# A nanobody against a DUF1398 domain-containing protein

Target sequence: MNDQQRQIAQLCKKGAEDNTIDFSEIVKQLIKAGFDRYVVDFCTGNITYYLPNGESLTLKASEEKTPIAELFNIKAIQEAIKEAQLKVINYTYKGFCKKMMVAGCVGYMVSFLGKRAVYFGRTGETHVEYFPK

Starting nanobody: QVQLQESGGGSVQAGGSLRLSCVASGSTDNILVMDWYRQAPGKQRELVAGILTTGFTRYGDFVKGRFTISRDNAKNTVYLQMDSLKPEDTAVYYCAAFAFTSSGGFVTYWGHGTQVTVSS

The site on this DUF1398 domain-containing protein included a helix bearing Phe23, Ser24, Val27, Lys28, Ile31 and Lys32, the strand residues Asp36 and Lys115, and loops presenting Pro52, Phe112, Leu113, Phe131 and Pro132. In the starting binder, CDR1 reached the target's lysines, CDR2 gathered around its Leu113, and CDR3 lay against the helix and Phe131.

Numbering is sequential along each chain and follows no antibody scheme. None of these binders was made or tested; all structures and outcomes were computed.

## R58V, G104N and F106L

With R58V in CDR2 and G104N and F106L in CDR3, the binder was predicted to bind far less strongly. Its Arg58 had packed against target Leu113 and hydrogen-bonded to that residue's backbone, while the Gly104 backbone had bonded to target Ser24. Binder Phe106 had sat among target Phe23, Ser24, Val27, Phe131 and Pro132. Leucine may have filled this largely nonpolar patch less well, but the variant could not be placed reliably, leaving its contacts unknown.

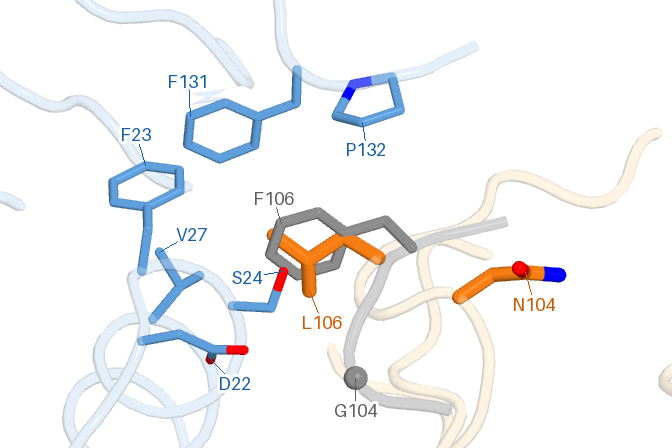
F106L and G104N are shown with old side chains in gray, new ones in orange, and target Asp22, Phe23, Ser24, Val27, Phe131 and Pro132 in blue. These views use one predicted model apiece and draw its polar contacts as dashes; only those that persist from model to model count as bonds in the text.

## N30D and F56V

N30D in CDR1 and F56V in CDR2 were assessed together, and the predicted verdict was a gain. Neither asparagine nor aspartate at binder position 30 held a consistent contact. Phe56 had rested against target Asp36, Pro52 and Leu113, and valine kept the nonpolar partners while leaving Asp36. Withdrawing a bulky ring from a carboxylate may have helped, although the two effects could not be separated. Both mutations were carried forward.

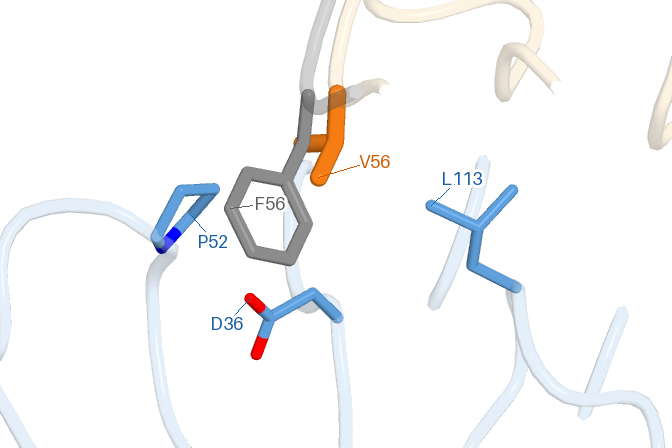
F56V is shown with target Asp36, Pro52 and Leu113.

## T53N, V56Y and S103R

Variant T53N, V56Y and S103R was modelled as a severely compromised binder. In CDR2, Thr53 had grazed target Ile31, and Asn53 grazed Lys32 as well. Position 103 in CDR3 had no lasting contact before or after. Binder Tyr56 returned an aromatic ring to target Asp36, possibly an unfavorable pairing, though these modest contact changes did not explain the size of the loss.

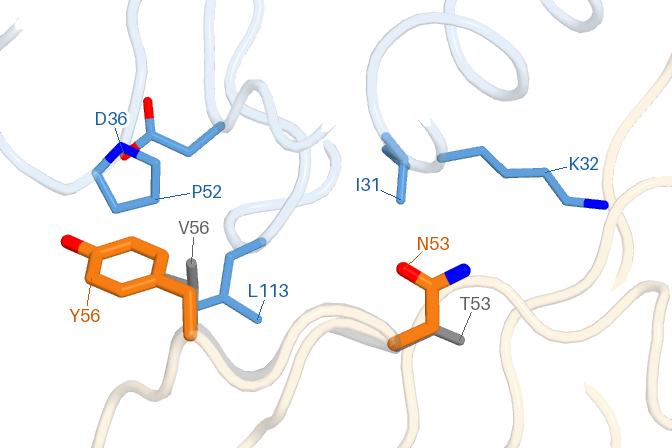
V56Y and T53N appear beside target Ile31, Lys32, Asp36, Pro52 and Leu113.

## I31P and G104L

When I31P in CDR1 and G104L in CDR3 were evaluated, the result was a much looser predicted binder than the running best. Binder position 31 made no stable contact in either form. Leu104 lost the glycine's backbone hydrogen bond to target Ser24 and gained nothing in exchange. Both mutations restrict backbone geometry and may have distorted their loops. Binder Arg58 was no longer near the like-charged target Lys115, but any relief was evidently insufficient.

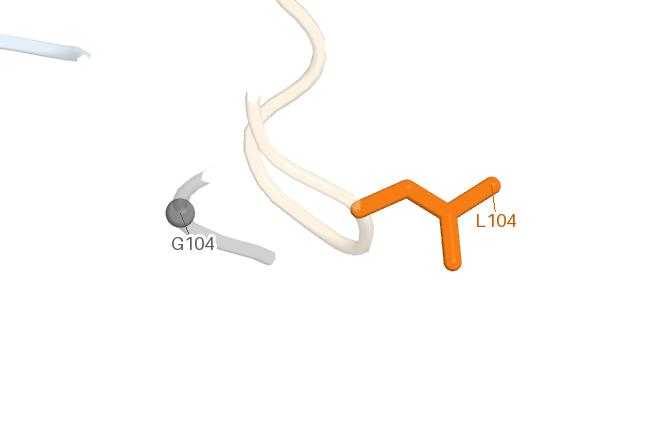
G104L is shown with the old binder laid onto the new pose and no target residue close enough to draw.

## R58N and F100S

Binding was computed for R58N and F100S, which together helped it. In CDR2, Asn58 gave up the arginine's hydrogen bond to target Leu113 but kept the packing, and removed a positive charge from beside target Lys115 and Arg116. In CDR3, Phe100 had lain across target Ser24, Glu25 and Lys28, whereas serine only brushed Ser24 and Lys28.

Elsewhere, binder Asp30 formed a salt bridge with target Lys28, and binder Phe106 regained contact with target Pro132. Better charge matching plausibly contributed. Both mutations joined the running best.

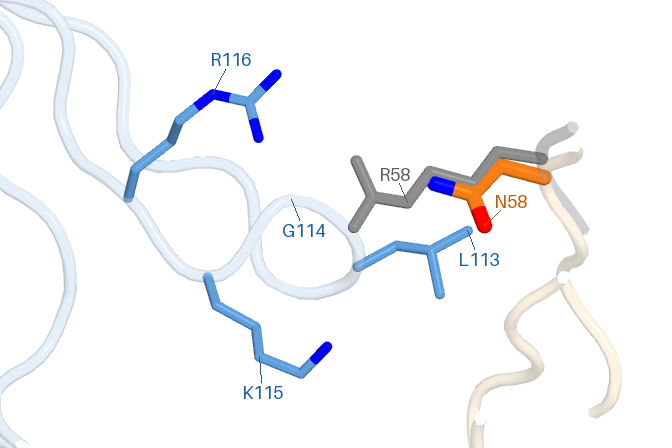
R58N is shown with target Leu113, Gly114, Lys115 and Arg116.

## G104A and F106P

Once edited by G104A and F106P, the binder was expected to bind far more weakly. No dependable complex emerged to show what became of Gly104's bond to target Ser24 or Phe106's packing around target Phe23 and Phe131. Proline removes the aromatic ring and constrains the backbone, while alanine narrows the conformations open to glycine, so either could have unsettled CDR3.

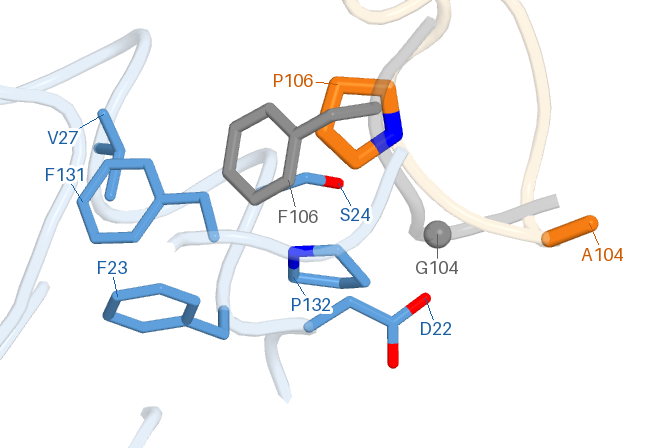
F106P and G104A are laid onto the earlier design's pose beside target Asp22, Phe23, Ser24, Val27, Phe131 and Pro132.

## N58W and G104N

Variant N58W and G104N behaved in prediction as a much poorer binder. Trp58 kept the asparagine's contact with target Leu113 and added Gly114. In place of the glycine's bond to target Ser24, Asn104 packed against target Asp22 and hydrogen-bonded to the backbone of Phe23 and Ser24. These richer contacts did not account for the loss; loop strain or the cost of burying polar groups might have outweighed them.

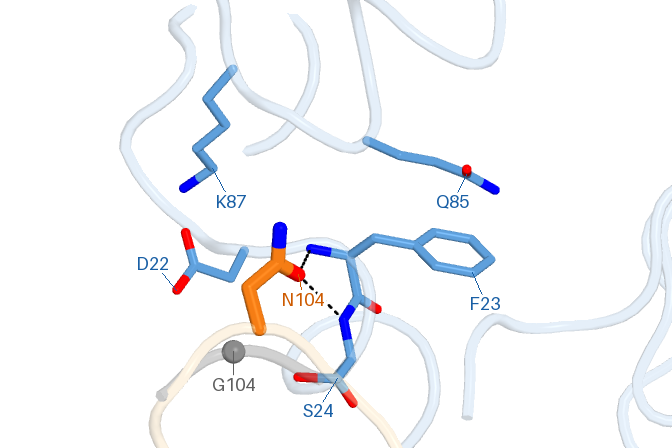
G104N appears with target Asp22, Phe23, Ser24, Gln85 and Lys87.

## L52F and F106L

The pairing of L52F and F106L gave a far looser computed binder than the running best, with no trustworthy placement on the target. Leu52 in CDR2 had nestled among target Ile31, Asp36, Phe112 and Leu113, where phenylalanine may have been too large. Leucine at binder position 106 again removed the ring that had met target Phe23 and Phe131. Either mutation could have been responsible.

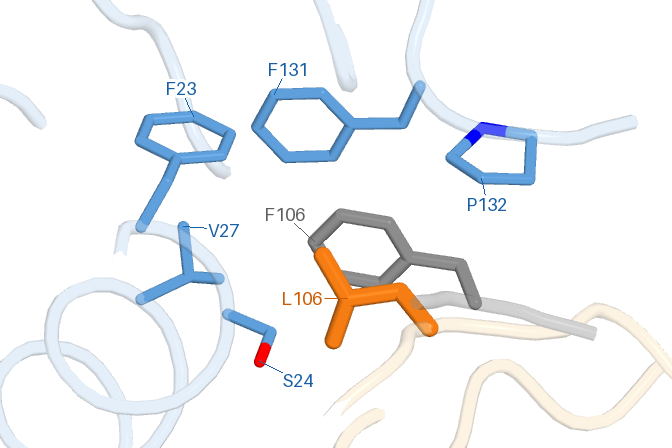
F106L is shown with target Phe23, Ser24, Val27, Phe131 and Pro132.

## L52Y and V56L

Binding was modelled for L52Y and V56L, which hurt it greatly. Tyr52 retained the leucine's contacts with target Ile31, Phe112 and Leu113, lost Asp36, and hydrogen-bonded to the Leu113 backbone. Binder Val56 by then touched only target Pro52, and Leu56 added Leu113. The contacts offered no clear cause, although a second loss with an aromatic residue at binder position 52 suggested that a ring fitted poorly there.

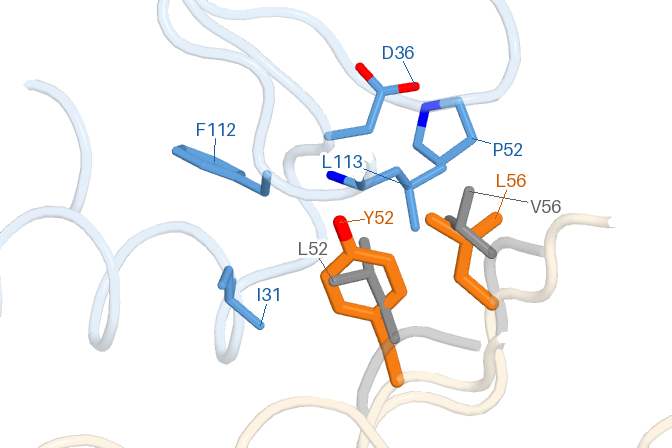
L52Y and V56L appear beside target Ile31, Asp36, Pro52, Phe112 and Leu113.

## S100Y and G104S

With S100Y and G104S in CDR3, the binder was predicted to bind less strongly. Tyr100 replaced the serine's light touch with packing along target Ser24, Glu25 and Lys28 and a hydrogen bond to Glu25. Ser104, however, lost the glycine's bond to target Ser24. Binder Asp29 gained a backbone hydrogen bond to target Lys32, while binder Asp30 lost its salt bridge to target Lys28. The lost interactions may have been worth more than the new ones.

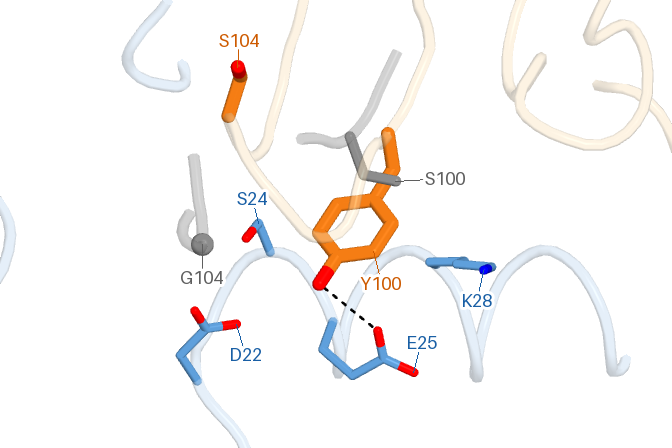
S100Y and G104S are shown with target Asp22, Ser24, Glu25 and Lys28.

## D29G and F98R

For D29G in CDR1 and F98R in CDR3, the computed verdict was a large loss. In the running best, Asp29 formed salt bridges with target Lys28 and Lys32, and Phe98 lay against target Lys115 and Phe131. The variant's binding geometry was uncertain. Glycine removed a complementary charge, and arginine would probably have put a repelling one beside target Lys115.

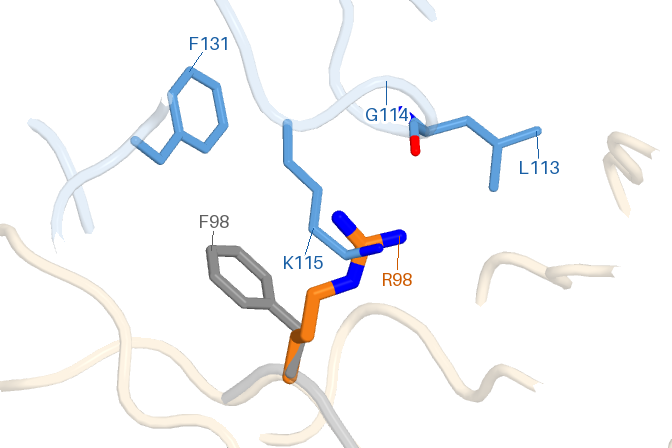
F98R is laid onto the earlier design's pose beside target Leu113, Gly114, Lys115 and Phe131.

## D29S and N58R

Variant D29S and N58R was modelled as roughly equivalent to the running best. Ser29 only skimmed target Lys28 and Lys32, where aspartate had formed salt bridges. Arg58 packed against target Leu113 as asparagine had, but brought positive charge back near target Lys115 and Arg116. Both changes looked electrostatically unfavorable, so the contacts left the result unexplained. Neither mutation was kept.

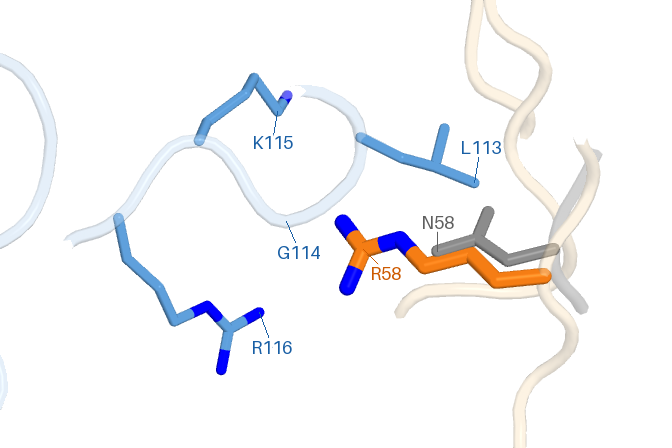
N58R appears with target Leu113, Gly114, Lys115 and Arg116.

## G50A and S100E

Evaluating G50A in CDR2 with S100E in CDR3 gave a much looser predicted binder than the running best. Ala50, like glycine, scarcely reached target Leu113. Glu100 engaged the target helix more than serine had, hydrogen-bonding to Ser24 and the Glu25 backbone and forming a salt bridge with Lys28, but it also sat near Glu25's negative charge.

Binder Asp30 lost its bridge to target Lys28, binder Leu52 left target Asp36, and binder Thr54 gained target Lys32. Repulsion and competition for the lysine were possible causes of the loss.

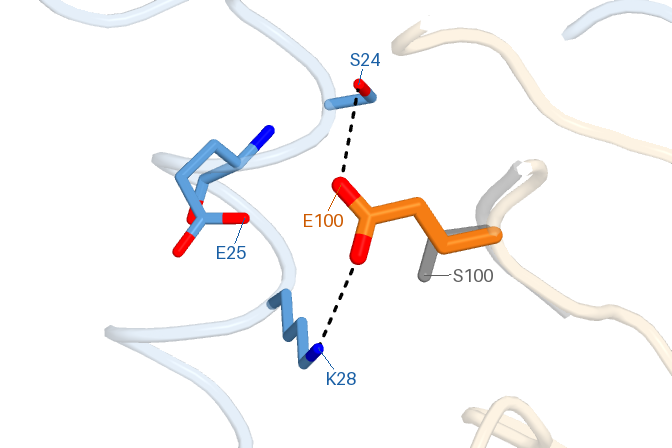
S100E is shown with target Ser24, Glu25 and Lys28.

## D35E, T53N and V56L

Binding was computed for D35E, T53N and V56L, which improved it. In CDR1, the longer Glu35 kept the aspartate's salt bridge with target Lys115 and added packing against it. In CDR2, Asn53 turned a glancing contact with target Ile31 into a hydrogen bond to its backbone, and Leu56 exchanged target Pro52 for Asp36 and Leu113. Binder Thr54 gained target Gly34, while Leu52 lost target Ile31 and Phe112, and Phe106 lost target Val27.

T53N and V56L had each appeared in a losing variant, with different partners and contacts, so their value may have depended on context. No single mutation could be credited, and all three were carried forward.

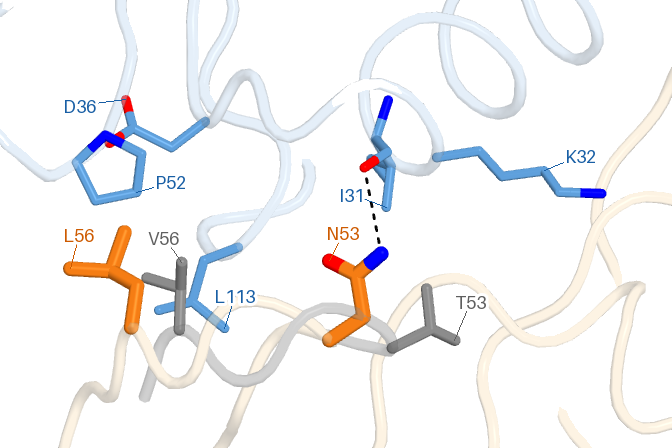
V56L and T53N appear beside target Ile31, Lys32, Asp36, Pro52 and Leu113.

## N58Y and F98E

Edited by N58Y and F98E, the binder was expected to bind far less strongly. Asn58 had contacted target Leu113, and Phe98 had covered target Lys115 and Phe131; the variant found no well-defined position. Although glutamate could in principle pair with the lysine, variants with either charge at binder position 98 had now fared badly, suggesting that nonpolar packing mattered more there.

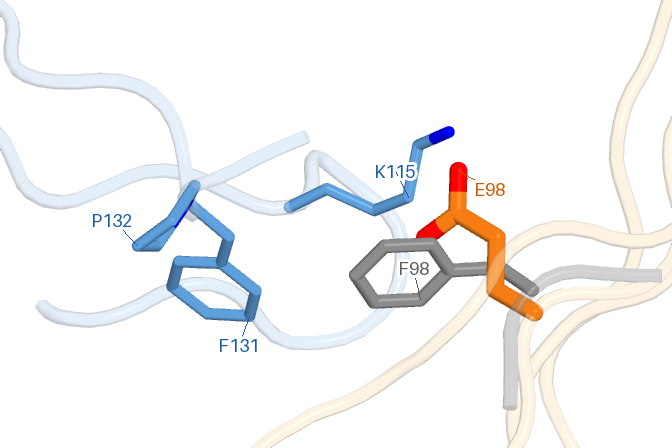
F98E is laid onto the earlier design's pose beside target Lys115, Phe131 and Pro132.

## The resulting design

The overall best carried N30D, D35E, T53N, F56L, R58N and F100S. It was predicted to bind far better than the starting nanobody, through a confidently modelled interface.

Final sequence: QVQLQESGGGSVQAGGSLRLSCVASGSTDDILVMEWYRQAPGKQRELVAGILNTGLTNYGDFVKGRFTISRDNAKNTVYLQMDSLKPEDTAVYYCAAFASTSSGGFVTYWGHGTQVTVSS

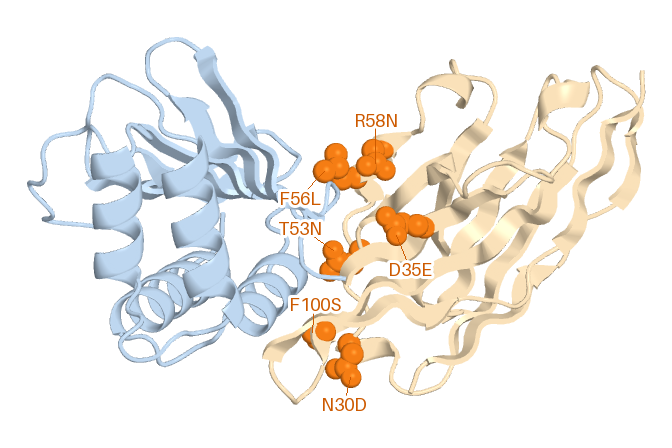
The final complex is shown with the target in pale blue, the binder in pale orange, and side chains that differ from the start as orange spheres.

## What this target wants from a binder

The predictions favored aromatic rings at binder positions 98 and 106, both against target Phe131, and glycine at 104, bonding through its backbone to target Ser24. Around target Leu113 they favored moderately sized side chains: the binder's aliphatic Val33, Leu52 and Leu56, and neutral Asn58. Binder Leu32 and Asn53 held target Ile31 by packing and a backbone hydrogen bond, respectively. Acidic residues suited the lysines, with binder Asp30 meeting target Lys28, and Glu35 meeting target Lys115 alongside a hydrogen bond from framework Tyr37.

The predictions disfavored variants that replaced binder Phe98, Gly104 or Phe106, introduced aromatic rings at 52, 56 or 58, or exchanged the small Ser100 for tyrosine or glutamate. Because every variant combined mutations, these preferences remain inferences, and additional contacts alone were a poor guide to predicted binding.